# Minibinder substitutions against a SnoaL-like domain-containing protein from Geminocystaceae

Target sequence: MPEIINQNNQIINEFLIQKQVAKFADAVNRRDQKEFTSLWLSDGIWELKPPMNINVQGKENIEQTFIQLLNNWEFFVQMAHSGVIEINGNQATARWCMNEIGRDYDGKGFQNFGMYEDQLILQENIWLFIKRTYHFAYIDEPKLSGTAFSLSHIV

Starting binder sequence: FMFFLFRLSRRSRRRRWRGLSPEEARRAFEELAREFREAARENGGKNQYLVDLVVRNNSELLEEAIRNGASREELAELLDQLDFALRFAMI

In silico complex, binder last:
Amino acid sequence: MPEIINQNNQIINEFLIQKQVAKFADAVNRRDQKEFTSLWLSDGIWELKPPMNINVQGKENIEQTFIQLLNNWEFFVQMAHSGVIEINGNQATARWCMNEIGRDYDGKGFQNFGMYEDQLILQENIWLFIKRTYHFAYIDEPKLSGTAFSLSHIV
Amino acid sequence: FMFFLFRLSRRSRRRRWRGLSPEEARRAFEELAREFREAARENGGKNQYLVDLVVRNNSELLEEAIRNGASREELAELLDQLDFALRFAMI
């Protein structure tokens, strides 16, 4: 039953890709640079579109950028929502609705809604990001009067 | 502050840089980059990595746009984007 086996492989790989995106948000929320870096192909590209215009090439540079971006925030939470995935052999594309919220050390709030557009490759049974491109849909500065708690102690 | 400045810049960005030749755009770019690099140094170097990253990526975009014959309005838009990104890097 090759057709049934192919359908099962498709479902399994969609789940594995969803896990990588969940790990990305998990790494952001727990500030886990090792987990974050492990998700990338060694020459992966992390890109933020206008108005940020940031393009970072290579997993070592991606790790450094991750650390520096999070250092600016008292707290920062990324929520990734269910995505649309297309698999073609050992490569895939996907898109994911995102919600991000944070507060800087001066008390200024930041919130955005956007979409990650992804290219992935299956390498040694692991899906890795070739390229992640963030498209901003909405940016706001909410008043955030609440108390923030770190999640980086959770392992 | 960032959203207030971003919204004002968005409403008035064409008035601030309405038509830039490639040479004018390069000069404006260099002035903004110098200003924010100096601000990062005065802030103990805290923001220097992100400021340098923003400057490098946007310098590449500007030169590519000039090579591809970008309009005067398109060059002005790139300067508005640089200004926004630099203000964000200085958080």
């Amino acid at each position: 039953m090759p057709e049934i086996i192919n359908q099962n492989n498709q479902i399994i790989n969609e789940f594995l890709i969803q896990k990588q995106v969940a790990k990305f948000a998990d790494a952001v929320n727990r500030r886990d640079q090792k987990e974050f870096t492990s998700l990338w192909l060694s020459d992966g590209i992390w890109e933020l579109k206008p108005p940020m215009n940031i393009n970072v090439q290579g997993k070592e540079n991606i790790e450094q950028t991750f650390i520096q971006l999070l250092n600016n925030w008292e707290f920062f939470v990324q929520m990734a929502h269910s995505g649309v995935i297309e698999i073609n052999g050992n490569q895939a594309t996907a898109r994911w609705c995102m919600n991000e919220i944070g507060r800087d050390y001066d008390g200024k709030g930041f919130q955005n809604f956007g979409m990650y557009e992804d290219q992935l490759i299956l390498q040694e049974n692991i899906w890795l990001f070739i390229k992640r491109t963030y498209h901003f849909a909405y940016i706001d500065e909410p008043k955030l009067s609440g108390t923030a708690f770190s999640l980086s102690h959770i392992v | 502050f960032m959203f207030f400045l971003f919204r004002l810049s968005r409403r008035s960005r064409r008035r601030r840089w309405r038509g830039l030749s490639p040479e004018e755009a390069r000069r404006a770019f260099e002035e903004l980059a110098r200003e924010f690099r100096e601000a990062a140094r005065e802030n103990g170097g805290k923001n220097q990595y992100l400021v340098d990253l923003v400057v490098r990526n946007n310098s590449e975009l500007l030169e590519e746009a000039i090579r591809n014959g970008a309009s005067r309005e398109e060059l002005a838009e790139l300067l508005d984007q640089l200004d926004f990104a630099l203000r964000f890097a200085m958080i």

All structures and binding effects described here were computed; none were measured.

## Arg18Lys, Tyr49Trp, Asn57Gln and Ile91Ala

Set against the starting design, the Arg18Lys/Tyr49Trp/Asn57Gln/Ile91Ala mutant showed superior predicted binding and was carried forward. On binder helix 3, Tyr49 had packed against target Gln64, Thr65 and Gln68. Trp49 gave up the hydrogen bond to Thr65, but its broader ring also reached target Asn61.

Gln57 preserved the hydrogen bond to the target Asn55 backbone, Ala91 traded target Trp73 and Asp104 for Asn72, and position 18 stayed clear of the target. Binder Asn47 gained hydrogen bonds to target Gln68 and Asn71. No substitution could be credited individually.

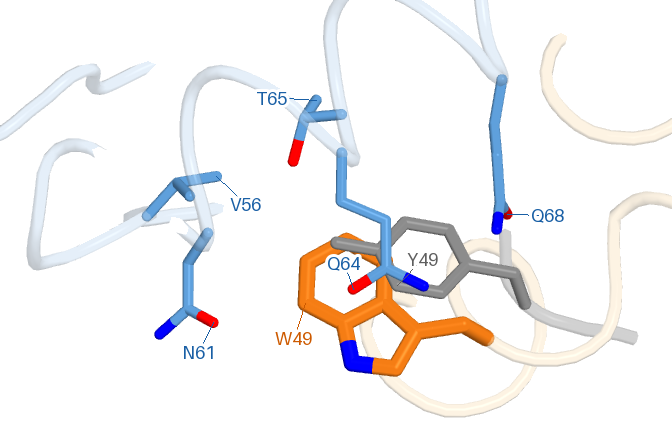
Tyr49Trp near target Asn61, Gln64, Thr65 and Gln68, with the old side chain gray, the new one orange and target residues blue. Dashes in these pictures mark polar contacts in a single prediction; the text follows the consensus of the predictions, so the two can differ.

## Leu5Glu

The thing to know about Leu5Glu is that it strengthened the predicted interaction, so it was kept. Leu5, in helix 1, had no consistent target contact. The mutant shifted its pose, and Glu5 formed a backbone hydrogen bond with target Asp106. Repositioning may therefore have mattered more than the new charge itself.

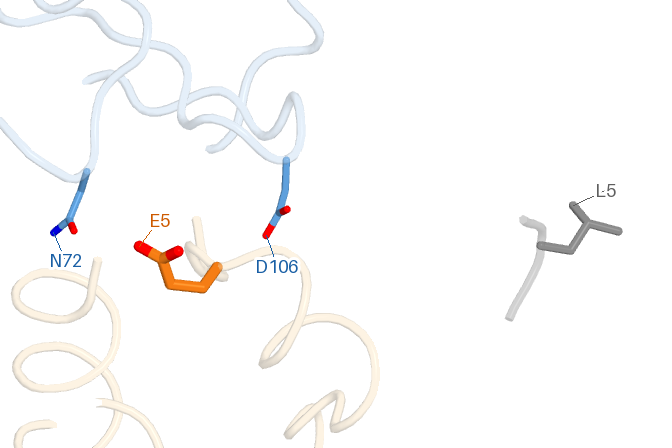
Leu5Glu near target Asn72 and Asp106, with the old binder overlaid on the new pose.

## Trp49Asn and Ala85Ile

By the model's reckoning, Trp49Asn/Ala85Ile bound far more weakly than the best design so far and could not be placed reliably. Asparagine probably covered too little of the target helix where Trp49 had rested. On binder helix 4, branched isoleucine may have crowded target Met52, which Ala85 had touched.

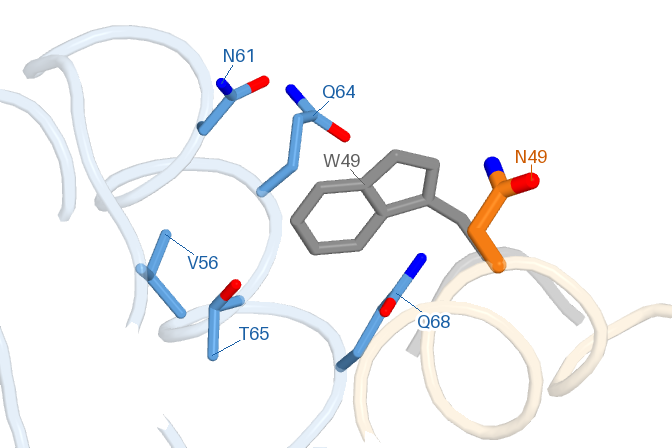
Trp49Asn with target Val56, Asn61, Gln64, Thr65 and Gln68.

## Leu50Met and Phe84Met

The change was Leu50Met with Phe84Met; the predicted hold on the target was much looser, with no dependable binding arrangement. Leu50 had packed against target Gln68 and Leu69, and Phe84 against target Pro51, Met52, Phe110 and Ile139. Methionine is also hydrophobic, but its flexible chain may have filled these sites less snugly.

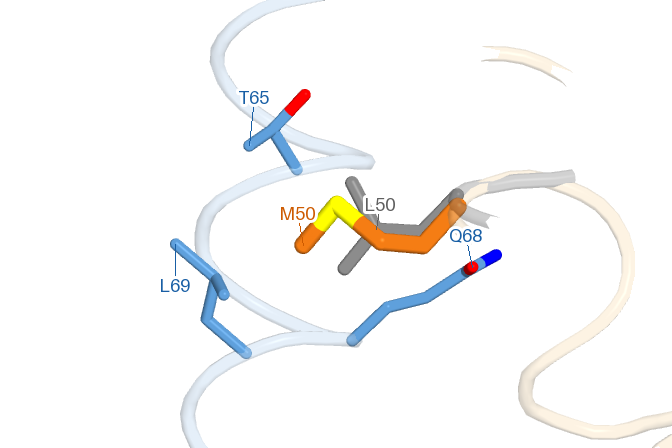
Leu50Met overlaid on the earlier pose, with target Thr65, Gln68 and Leu69.

## Phe6Ser and Leu53Glu

Phe6Ser with Leu53Glu severely compromised predicted affinity and left the binder's placement uncertain. Phe6 had no lasting target contact, and Leu53 only grazed target Val56 and Thr65, so lost contacts explained little. A charge beside the valine, or poorer packing within the binder, may have been responsible.

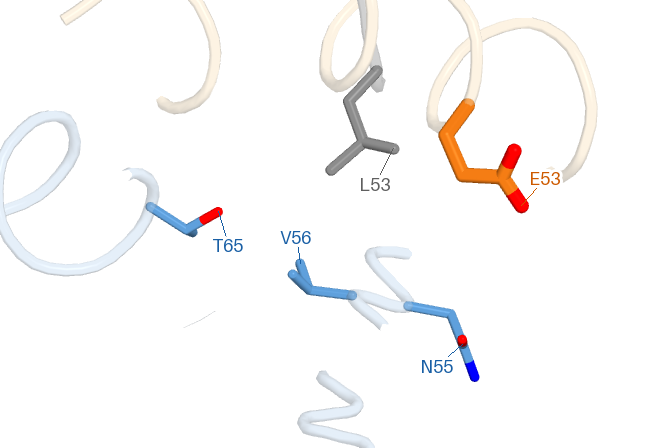
Leu53Glu with target Asn55, Val56 and Thr65.

## Lys46Glu and Gln81Asn

The Lys46Glu/Gln81Asn mutant was classified as strongly affinity-reducing in the predictions. Lys46 had leaned on target Asn71, whereas Glu46 merely brushed target Gln68, and neighboring binder Asn47 lost its hydrogen bonds to both. Asn81 still touched target Pro51 but lacked Gln81's hydrogen bond to target Asn53, plausibly because it was one carbon shorter.

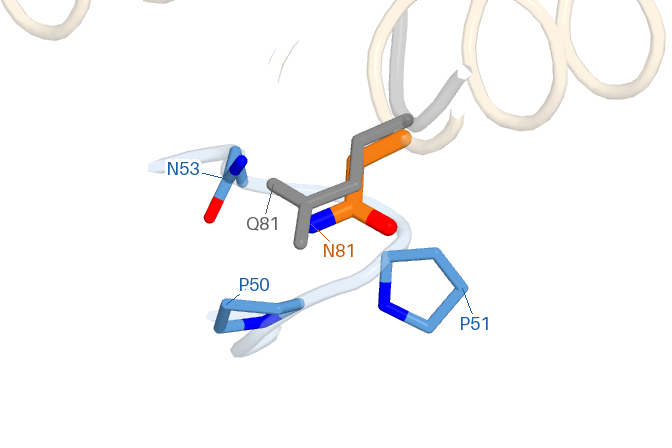
Gln81Asn with target Pro50, Pro51 and Asn53.

## Phe1Ser and Phe88Met

Compared with the best design so far, Phe1Ser/Phe88Met had superior predicted binding, and both substitutions were retained. Position 1 made no regular target contact either way. On helix 4, Met88 kept the packing against target Met52, Trp73 and Phe110 but let go of Leu69. A flexible chain may have fitted among these bulky residues more easily than a ring, although Ser1 could also have contributed.

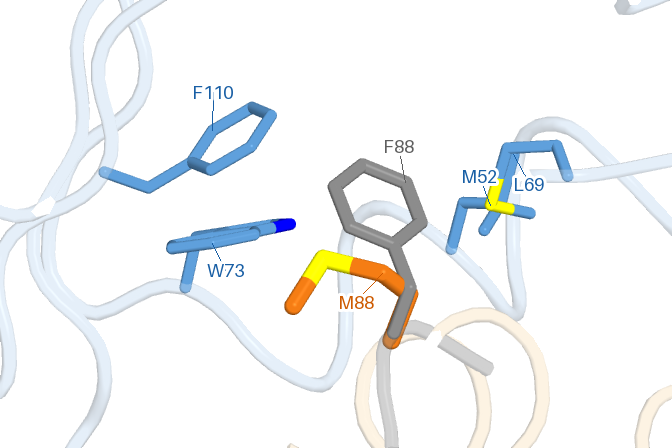
Phe88Met with target Met52, Leu69, Trp73 and Phe110.

## Arg14Phe, Phe84Gln, Ala85Gly and Ala91Leu

The main point about Arg14Phe/Phe84Gln/Ala85Gly/Ala91Leu is that it greatly weakened the predicted interaction, leaving no trustworthy pose. Gln84 put a polar group where an aromatic ring had met hydrophobic target residues. Gly85 removed the methyl group facing target Met52 and may have loosened helix 4. Leu91 added bulk by target Asn72, while Arg14 had no consistent contact to lose. Their effects could not be separated.

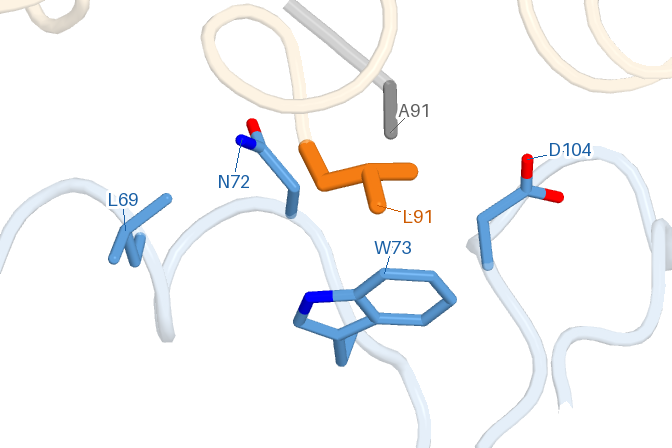
Ala91Leu overlaid on the earlier pose, with target Leu69, Asn72, Trp73 and Asp104.

## Lys46Met, Leu53Thr, Gln81Tyr and Ala91Met

As modelled, Lys46Met/Leu53Thr/Gln81Tyr/Ala91Met was a far weaker binder than the best design so far, and its position was unresolved. Tyr81 may have been too large to reproduce glutamine's hydrogen bond to target Asn53, and threonine is less suited than leucine to a helix. The methionines altered side chains beside target Asn71 and Asn72. Any of these could have contributed.

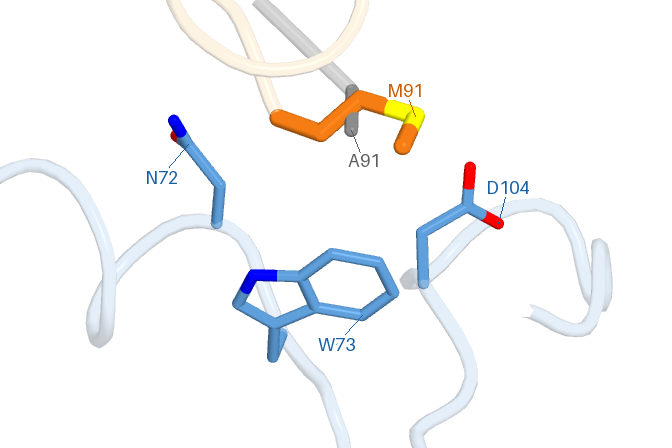
Ala91Met with target Asn72, Trp73 and Asp104.

## Glu30Ala and Asp80Ser

With the change to Glu30Ala and Asp80Ser, the predicted hold was tighter, and this mutant became the best design so far. Neither position, in helices 2 and 4 respectively, steadily touched the target before or after. Binder Arg10 gained a salt bridge to target Asp106, while hydrogen bonds to target Asn72 disappeared. Any benefit of removing the acidic side chains was presumably indirect.

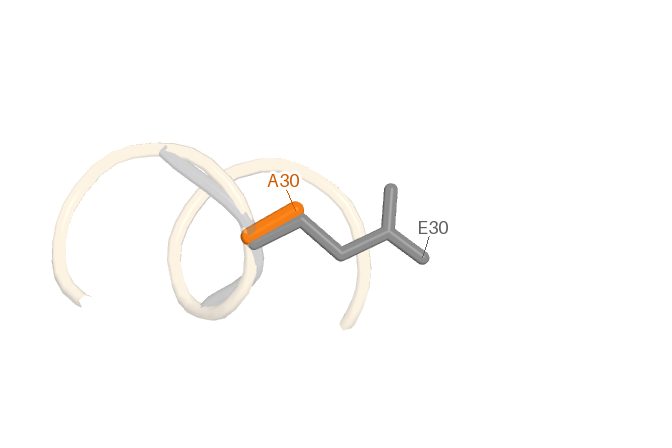
Glu30Ala, with no target residue close enough to show.

## Asn58Gly and Phe84Leu

Asn58Gly with Phe84Leu sharply compromised predicted affinity, and no reliable complex emerged. Asn58 had only skimmed target Met52 and Asn53, but glycine could have destabilized helix 3. Leu84 may have been too small to span the target patch from Pro51 to Ile139, as phenylalanine had.

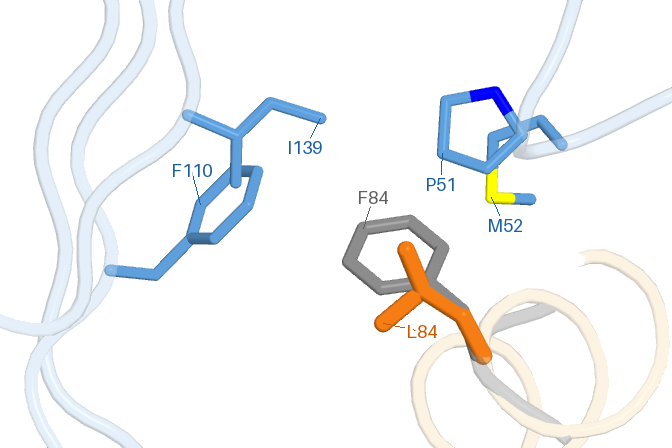
Phe84Leu overlaid on the earlier pose, with target Pro51, Met52, Phe110 and Ile139.

## Asp83Glu

The Asp83Glu mutant was classified as affinity-neutral in the predictions and was not adopted. This helix 4 position kept its charge and stayed off the target. The salt bridge between binder Arg10 and target Asp106 vanished at no evident cost, suggesting it was dispensable.

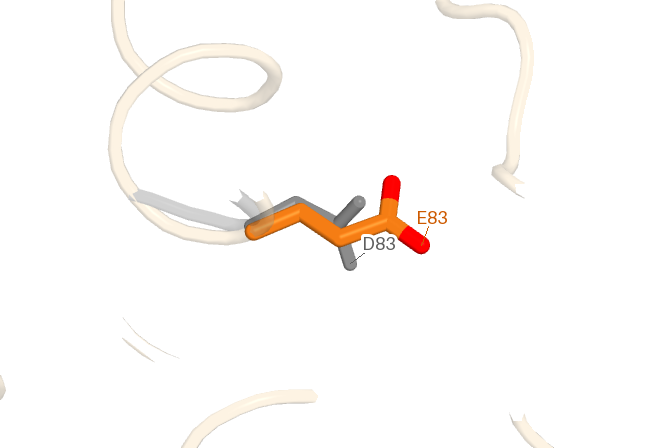
Asp83Glu, with no target residue near enough to show.

## Leu50Tyr

Set against the best design so far, Leu50Tyr showed far inferior predicted binding, with no credible placement. Leu50 had fitted against target Gln68 and Leu69 and made a backbone hydrogen bond with Gln68. This lone substitution suggested that the site could not accommodate a larger, rigid ring with a polar tip.

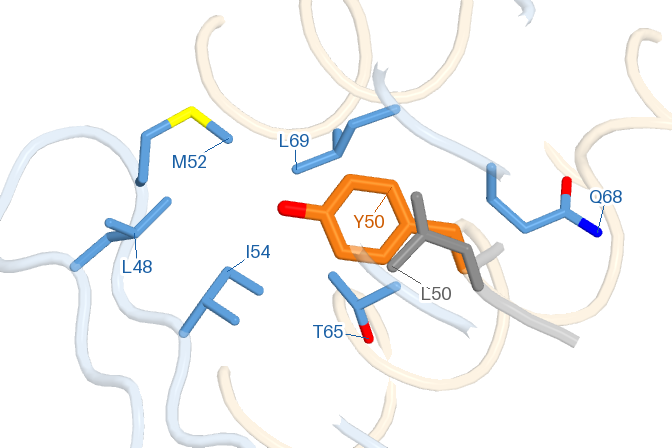
Leu50Tyr with target Leu48, Met52, Ile54, Thr65, Gln68 and Leu69.

## Leu50Met and Gln57Met

The thing to note about Leu50Met/Gln57Met is that it greatly weakened the predicted interaction. Met50 kept leucine's packing and added target Thr65, but the hydrogen bonds from binder positions 47 and 50 to target Gln68 were lost. Met57 still touched target Asn55 but had no amide to bond with its backbone. Extra packing apparently did not compensate for the missing polar contacts.

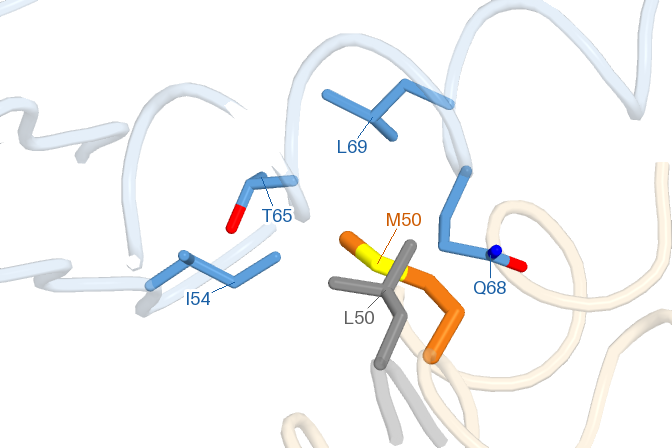
Leu50Met with target Ile54, Thr65, Gln68 and Leu69.

## Trp49Tyr and Met88Phe

By the model's estimate, Trp49Tyr/Met88Phe, which restored two starting residues, bound far more weakly than the best design so far. Tyr49 hydrogen-bonded to target Asn61 and Thr65, and Phe88 regained target Leu69. However, the pose shifted, breaking the links from binder Arg10 to target Asp106 and from binder Asn47 to the target Gln68 backbone. This supported keeping Trp49 and Met88 together, without ranking their contributions.

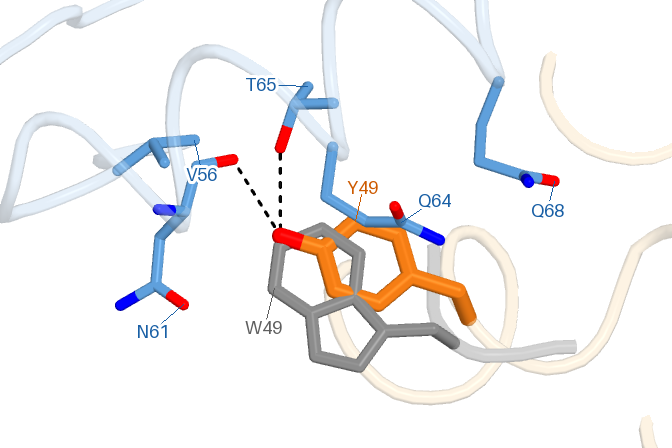
Trp49Tyr with target Val56, Asn61, Gln64, Thr65 and Gln68.

## Met88Tyr

The change was Met88Tyr; the predicted hold was looser. Tyr88 retained methionine's contacts with target Met52, Trp73 and Phe110, reached target Leu69 and made a backbone hydrogen bond with target Asn72. These added contacts did not explain the decline. As with phenylalanine, a rigid ring may have suited the site less well than methionine.

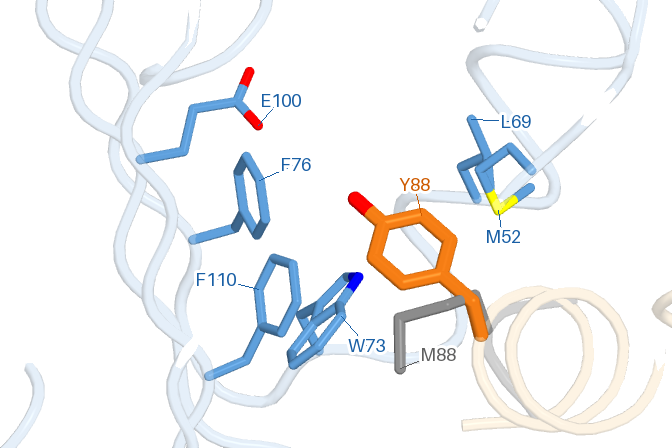
Met88Tyr with target Met52, Leu69, Trp73, Phe76, Glu100 and Phe110.

## Leu79Ala

Leu79Ala spared predicted affinity without improving it and was not kept. Neither side chain at this helix 4 position engaged the target. Binder Asn58 gained hydrogen bonds to target Met52 and Asn53, while binder Arg10 lost its salt bridge, with no apparent net effect.

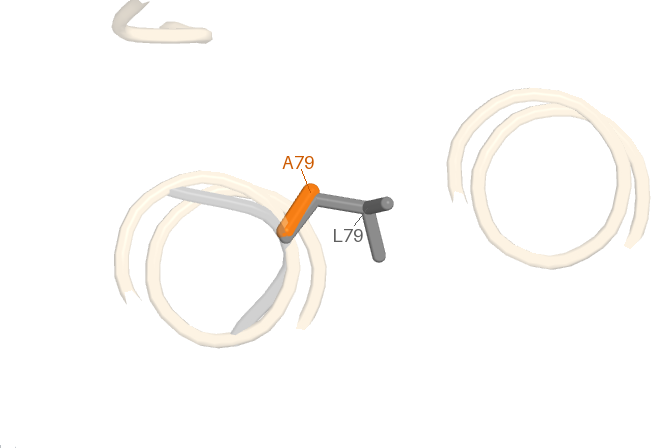
Leu79Ala, with no target residue close enough to draw.

## Final design and the target's preferences

The best design overall carried Phe1Ser, Leu5Glu, Arg18Lys, Glu30Ala, Tyr49Trp, Asn57Gln, Asp80Ser, Phe88Met and Ile91Ala. Its predicted binding was far better than the starting design's, and its interface was modelled with confidence.

Final binder sequence: SMFFEFRLSRRSRRRRWKGLSPEEARRAFAELAREFREAARENGGKNQWLVDLVVRQNSELLEEAIRNGASREELAELLSQLDFALRMAMA

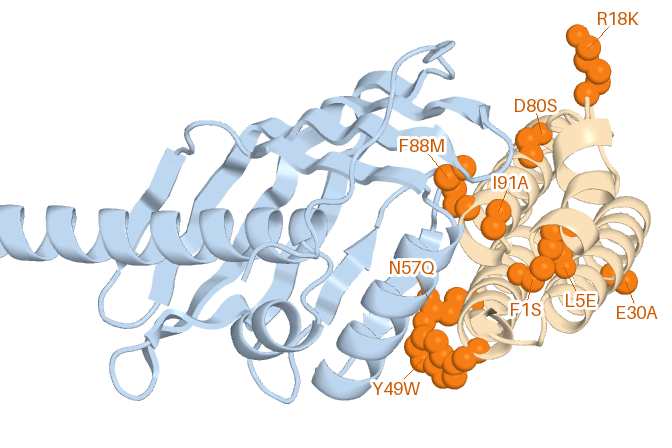
The final complex, with the target pale blue, the binder pale orange and side chains differing from the start as orange spheres.

The predictions favored an interface carried by binder helices 3 and 4. On helix 3, they favored broad Trp49 against the target helix from Asn61 to Gln68, compact Leu50 beside target Leu69, and amides at 47 and 57 to bond with the target backbone at Gln68 and Asn55. On helix 4, they favored Gln81 reaching target Asn53, aromatic Phe84 over target Pro51, Met52, Phe110 and Ile139, small Ala85 against Met52, and flexible Met88 beside target Trp73.

The clearest things to avoid were tyrosine at binder positions 50 and 88, each unfavorable alone. Replacing Lys46, Leu53, Gln81, Phe84 or Ala85 also consistently accompanied large predicted losses, though always alongside other substitutions.